The starting design is a 65-residue helical minibinder that lies against a TIGR03668 family PPOX class F420-dependent oxidoreductase from a Nitrospinota bacterium. All structures and outcomes here are computed, so each effect of a mutation is inferred from a prediction and none is measured.

Target sequence: MTAPLLPDDAWRFVTRARVARLATASRDAAPHVVPVVFAVVDGKIYVPVDGKQKKDIERLKRLDNIRENAQVSFLVDHYEDDWAKLGFVLIFGSATIIHAEADAAAYEKAAELLREKYAQYRGPITLHAWMIEITLHRAASWGAMGEEEPQK

Starting design: SEYLKQLIAIEKEAKETGDYKKGIKEAEALKKKIEKAYAKSGSEEDLLSILYAKTIIARLKRLAQ

The binder's third helix makes most of the contact. Its Leu47, Leu48, Ile50, Leu51 and Tyr52 cover a surface formed by a target helix carrying Leu63, Ile66 and Arg67 and by strands carrying Ile97 and Trp130. Binder Lys54 and Thr55 hydrogen bond to the target's backbone. Salt bridges join binder Glu44 to target Arg59, and the binder's own Arg59 to target Asp103. Leu4 and Ile8 of the first helix touch the target's stretch from His99 to Ala102, and Tyr38 of the second reaches target Asp64. Each step mutates the best design so far, the incumbent, and is compared with it.

Step 1 combines E45A and Y52E, and as a result much of the predicted affinity is lost. Binder Glu45 only grazes the target's Trp130, whereas Tyr52 rests on target Ile97, Ala102 and Trp130 and hydrogen bonds to Asp103. The variant cannot be placed reliably, so there are no new contacts to read. Replacing a ring with a carboxylate on a largely nonpolar surface is the likelier cause, though the pairing leaves that open.

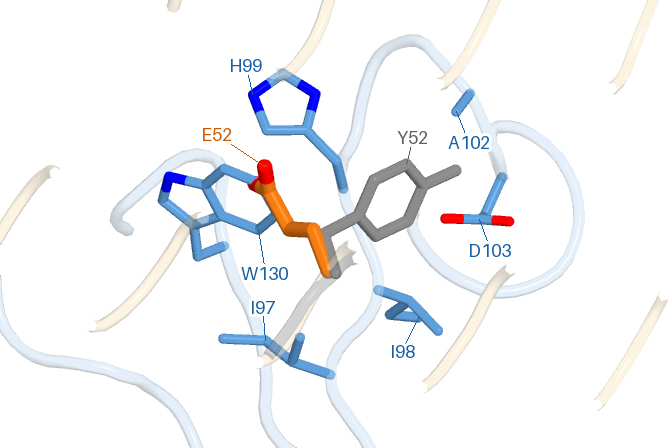
Y52E laid onto the incumbent's pose near target Ile97, Ala102, Asp103 and Trp130, with the old side chain gray, the new one orange and target residues blue. Here and below, any dashes link polar atoms that lie close in one sampled model; the description keeps to bonds found in a majority of the models.

Step 2 is Y38N, which in terms of predicted binding is a setback from the incumbent. Tyr38 reaches from the binder's second helix to hydrogen bond with target Asp64, while asparagine merely brushes target Arg67. Asparagine can also donate a hydrogen bond, but it is probably too short to span this gap.

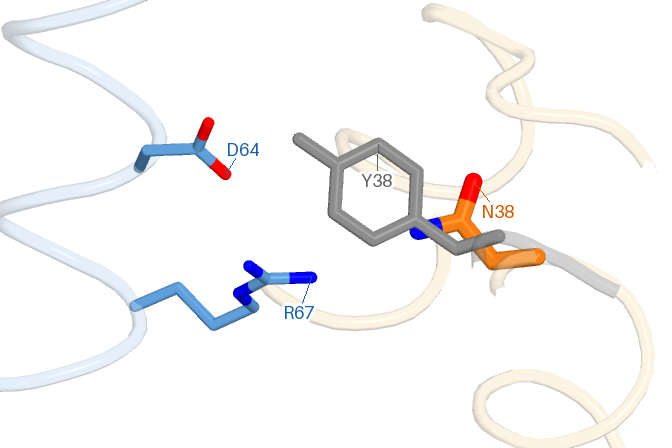
Y38N with target Asp64 and Arg67.

Step 3 evaluates L48Q with R59K, and the pair badly hurts modelled binding. Binder Leu48 sits among the target's Leu63, Ile97 and Trp130, and binder Arg59 pairs with target Asp103. No dependable pose emerges for the variant. Lysine keeps the positive charge, so suspicion falls mainly on glutamine, whose amide would be costly to bury among hydrocarbon side chains, but neither mutation is tested alone.

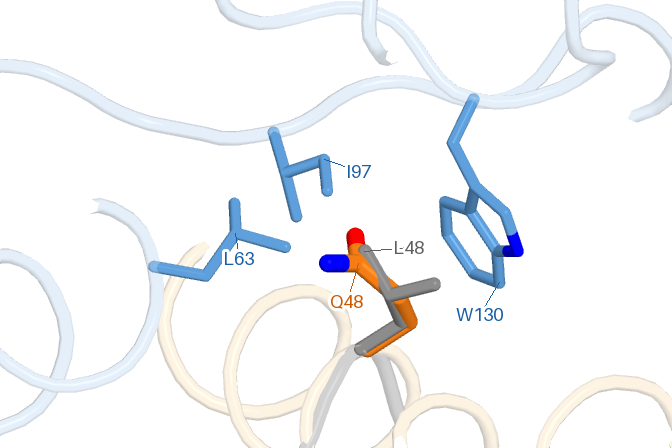
L48Q laid onto the incumbent's pose, with target Leu63, Ile97 and Trp130.

Step 4, Y52D, is predicted to be highly detrimental relative to the incumbent. The model again finds no convincing placement, and this time position 52 alone is responsible. Aspartate lacks the ring that covers target Ile97, Ala102 and Trp130, and it would bring a negative charge toward target Asp103. Lost packing and repulsion may both contribute.

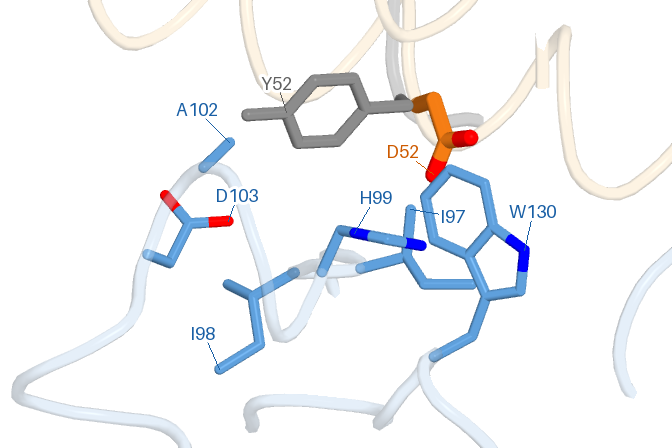
Y52D laid onto the incumbent's pose, with target Ile97, Ala102, Asp103 and Trp130.

Step 5 makes G42M, and predicted affinity is neither gained nor lost. Gly42, in the loop before the binder's third helix, has only a glancing contact with target Leu60, and methionine forms no lasting contact at all. The added hydrophobic side chain seems to find nothing to lie against, and the incumbent keeps its glycine.

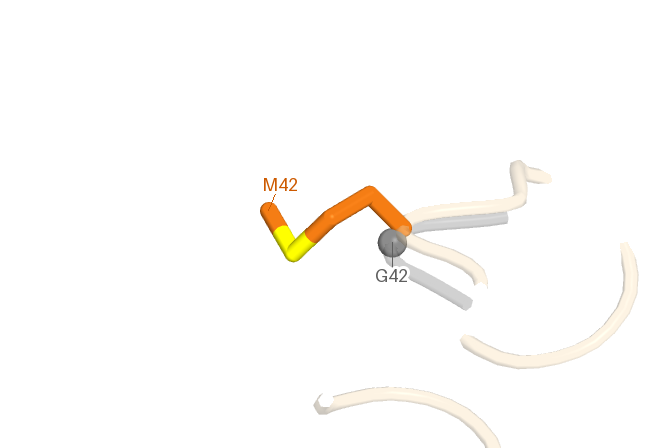
G42M, with no target residue near enough to be drawn.

Step 6 pairs E44D with Y52R, a large retreat from the incumbent in computed binding. Binder Glu44 forms the salt bridge to target Arg59 and lies against Leu60, and aspartate offers the same charge with less reach. Arginine at binder position 52 could in principle pair with target Asp103, yet the variant has no trustworthy pose. E44D may share the blame, but charges of both signs have now fared poorly at 52, which suggests that the nonpolar ring is what counts.

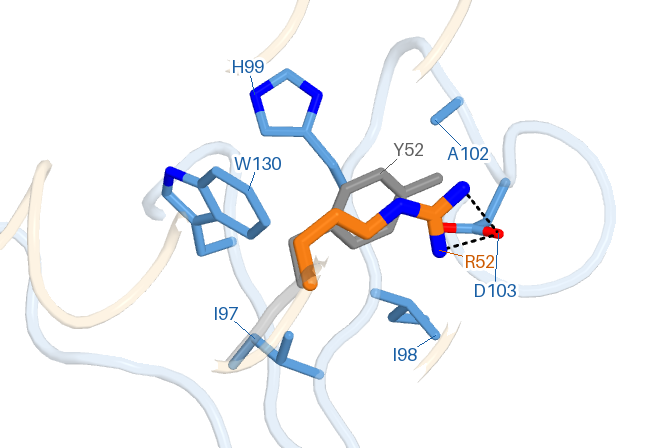
Y52R with target Ile97, Ala102, Asp103 and Trp130.

Step 7 tests T55Y, which hurts predicted binding. Binder Thr55 hydrogen bonds to the backbone of target Ile97, and tyrosine gives that up to lean on target Thr96. Binder Glu44 gains contact with target Leu63 and binder Glu45 a hydrogen bond to target Trp130, but the salt bridge from binder Arg59 to target Asp103 goes. A small hydroxyl-bearing residue appears to suit this strand better than a long aromatic one.

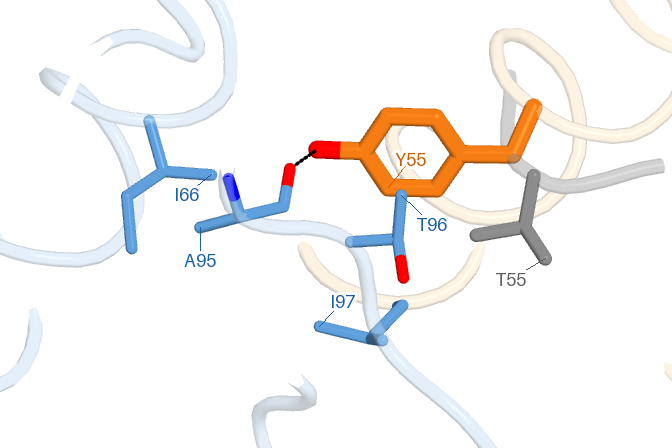
T55Y with target Ile66, Ala95, Thr96 and Ile97.

Step 8, T55L, is also expected to be detrimental to binding. Leucine likewise trades the bond to target Ile97 for contact with Thr96, with the same gains at binder Glu44 and Glu45. Here the salt bridge to target Asp103 survives, so the missing backbone hydrogen bond is the more plausible explanation for both results at position 55.

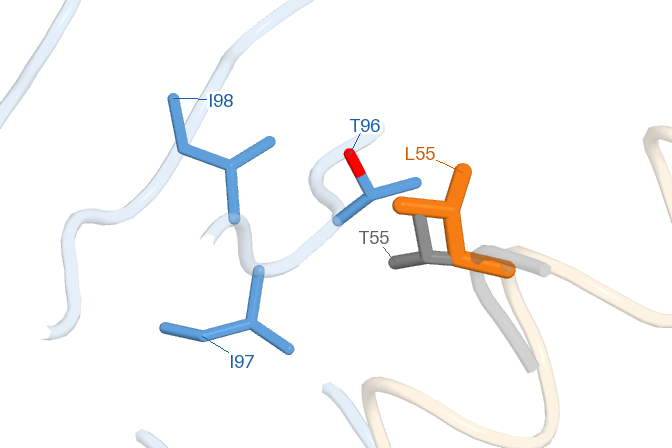
T55L with target Thr96, Ile97 and Ile98.

Step 9 introduces I56V and A58K, and with them predicted affinity is gained. Binder position 56 makes no consistent contact as either isoleucine or valine. Ala58 makes none either, but lysine is long enough to hydrogen bond to target Ser94, extending the interface along the strand. That bond is the visible candidate for the gain, although an indirect effect of the valine cannot be excluded. Both mutations enter the incumbent.

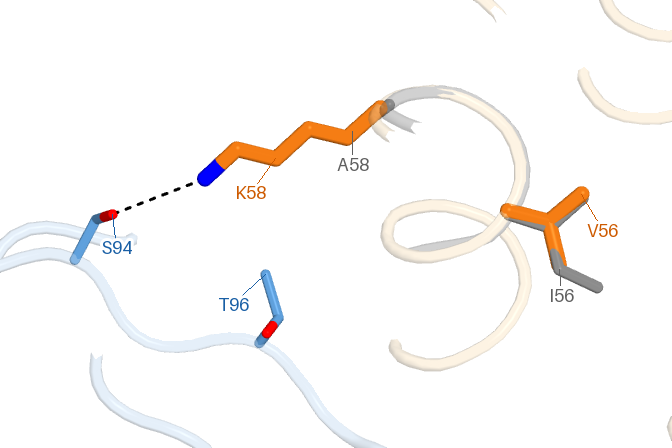
A58K and I56V with target Ser94 and Thr96.

Step 10 brings L4M and L48E, a major setback in modelled binding. At binder position 4, methionine keeps leucine's contact with target His99 and also touches Trp130. Glu48 lies against and hydrogen bonds to target Trp130 but no longer touches Leu63 or Ile97. Binder Ile8 loses target Glu101, and binder Tyr52 loses target Ile98 and Ala102. Binder Tyr38 picks up target Arg67, while binder Arg62 comes near the like-charged target Lys44. The pattern suggests that a charge at 48 unsettles the interface, though the methionine's share is unknown.

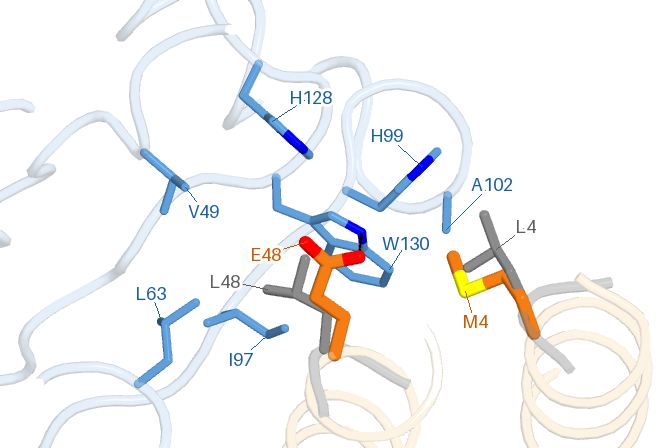
L48E and L4M with target Leu63, Ile97, His99 and Trp130.

Step 11 evaluates L48P with R59K, which sharply weakens predicted binding. Pro48 retains only target Trp130, losing Leu63 and Ile97, and the hydrogen bond from binder Lys58 to target Ser94 disappears. Binder Lys59 still pairs with target Asp103, which points toward the proline, a residue that fills less space than leucine and tends to distort a helix. Every replacement of Leu48 so far has had a companion mutation, but all fit a need for full hydrophobic packing there.

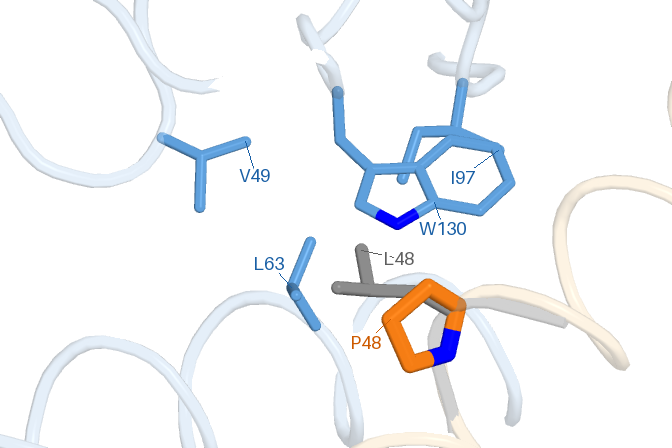
L48P with target Val49, Leu63, Ile97 and Trp130.

Step 12, I50F, is predicted to be detrimental compared with the incumbent. Both side chains lie against target Arg67, so the contacts do not explain the loss. Aromatic rings often stack well on arginine, but that brings no evident benefit here.

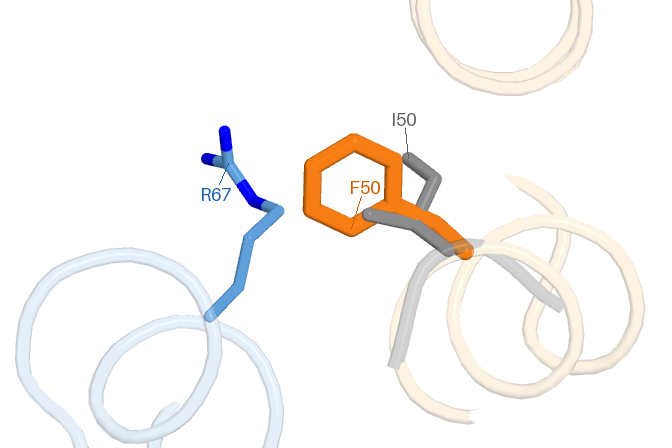
I50F with target Arg67.

Step 13 joins L4T and T55F, and a great deal of predicted affinity is lost. In the incumbent, Leu4 touches target His99 and Thr55 bonds to the backbone of target Ile97, whereas the variant's placement is too uncertain to interpret. Phenylalanine has no hydroxyl to make that bond. The drop exceeds those from tyrosine or leucine at 55, so shortening the side chain at 4 may add to it.

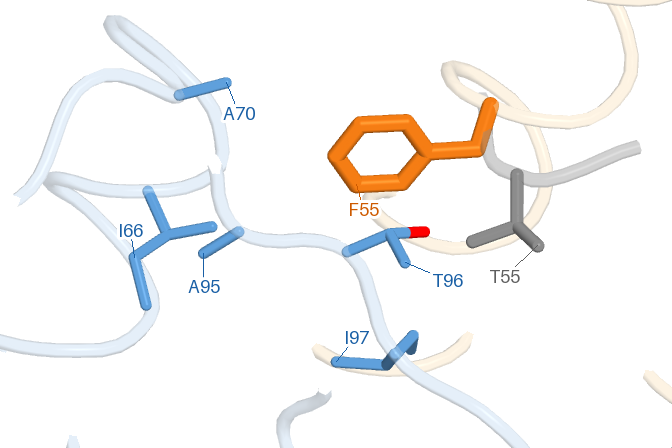
T55F with target Ile66, Ala95, Thr96 and Ile97.

Step 14 combines S49L and Y52F, an improvement over the incumbent in computed binding. Binder Ser49 has no regular partner, while leucine settles against target Trp130. Phe52 keeps the tyrosine's contacts with target Ile98, Ala102 and Trp130, though not Ile97. Binder Glu45 also gains a hydrogen bond to target Trp130, and binder Thr55 a contact with target Thr96. Fuller coverage of the tryptophan may explain the gain, but credit cannot be split between the mutations. The hydroxyl at 52 appears dispensable when the ring stays, and both mutations are carried forward.

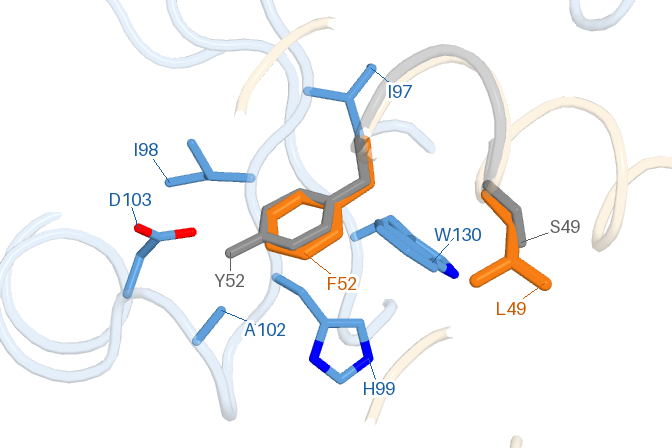
Y52F and S49L with target Ile98, Ala102 and Trp130.

Step 15 tests K54Q, which helps predicted binding and joins the incumbent. Like the lysine, binder Gln54 hydrogen bonds to the backbone of target Arg67, and it also packs against that residue. A neutral amide can plausibly sit closer to an arginine than a positive charge can.

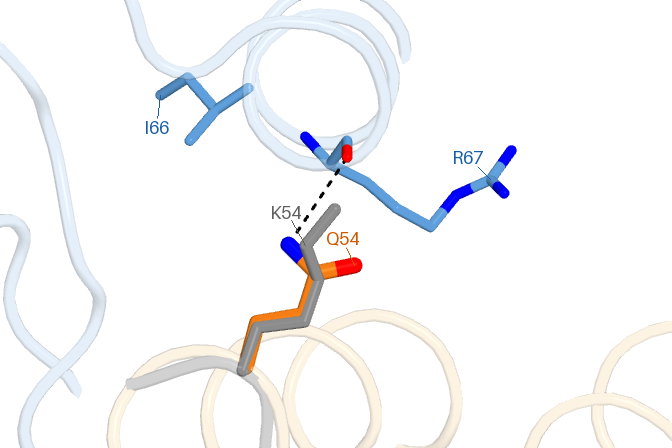
K54Q with target Ile66 and Arg67.

Step 16, L51W, is expected to be strongly detrimental to binding. Binder Leu51 nestles among target Leu63, Ile66, Arg67 and Ile97, between helix and strand. Tryptophan keeps Ile66 and Ile97 and reaches target Ala95, Thr96 and Ile132, but leaves Leu63 and Arg67. The large ring seems to fit poorly in the leucine's place, and its new neighbors do not compensate.

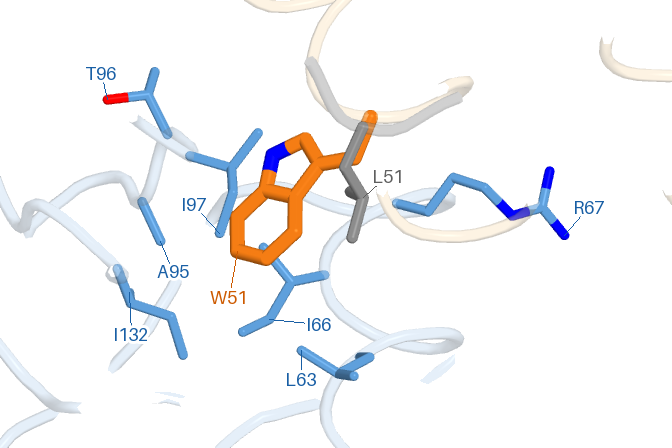
L51W with target Leu63, Ile66, Arg67, Ala95, Thr96, Ile97 and Ile132.

Step 17 makes L51V and R59N, and predicted affinity falls steeply as a result. Binder Val51 touches target Arg67 and Ile97 but falls short of Leu63 and Ile66. Binder Asn59, shorter than arginine and uncharged, loses the salt bridge to target Asp103. Binder Gln54 also stops packing against target Arg67, and binder Thr55 loses its backbone bond to target Ile97. Either mutation could contribute, though this result and the tryptophan's together suggest that position 51 is sensitive to size.

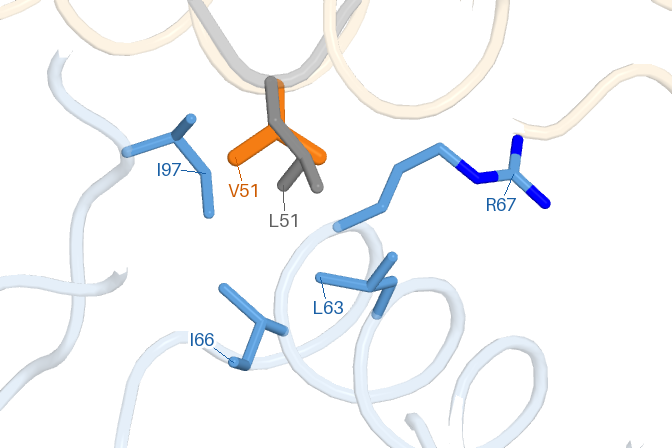
L51V with target Leu63, Ile66, Arg67 and Ile97.

The best design overall is the incumbent from step 15, carrying S49L, Y52F, K54Q, I56V and A58K. It is predicted to bind far better than the starting design, and its interface is modelled with confidence.

Final design: SEYLKQLIAIEKEAKETGDYKKGIKEAEALKKKIEKAYAKSGSEEDLLLILFAQTVIKRLKRLAQ

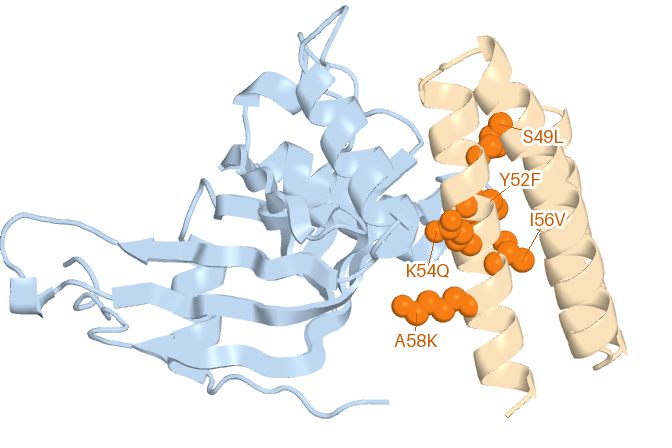
The whole final complex, with the target pale blue, the binder pale orange and the side chains that differ from the start as orange spheres.

Against this target, the predictions favor a helix with a closely fitted hydrophobic face over target Leu63, Ile66, Ile97 and Trp130. That means leucine at binder positions 48 and 51, an aromatic ring at 52, and isoleucine over phenylalanine at 50. Leu49 against target Trp130 is favored together with Phe52. Binder Leu47 and Ile8 also pack in the final interface but are never varied.

Around that face, the predictions favor polar side chains of the appropriate reach: binder Tyr38, which bonds to target Asp64 in the starting design, neutral Gln54 at target Arg67, Thr55 at the backbone of target Ile97, and probably Lys58 at target Ser94. The salt bridges from binder Glu44 to target Arg59 and from binder Arg59 to target Asp103 are sensible to keep, as is binder Leu4, although no step isolates their value. The predictions weigh against charge at 52, polar residues or proline at 48, a larger or smaller side chain at 51, and bulk that displaces the backbone hydrogen bond at 55.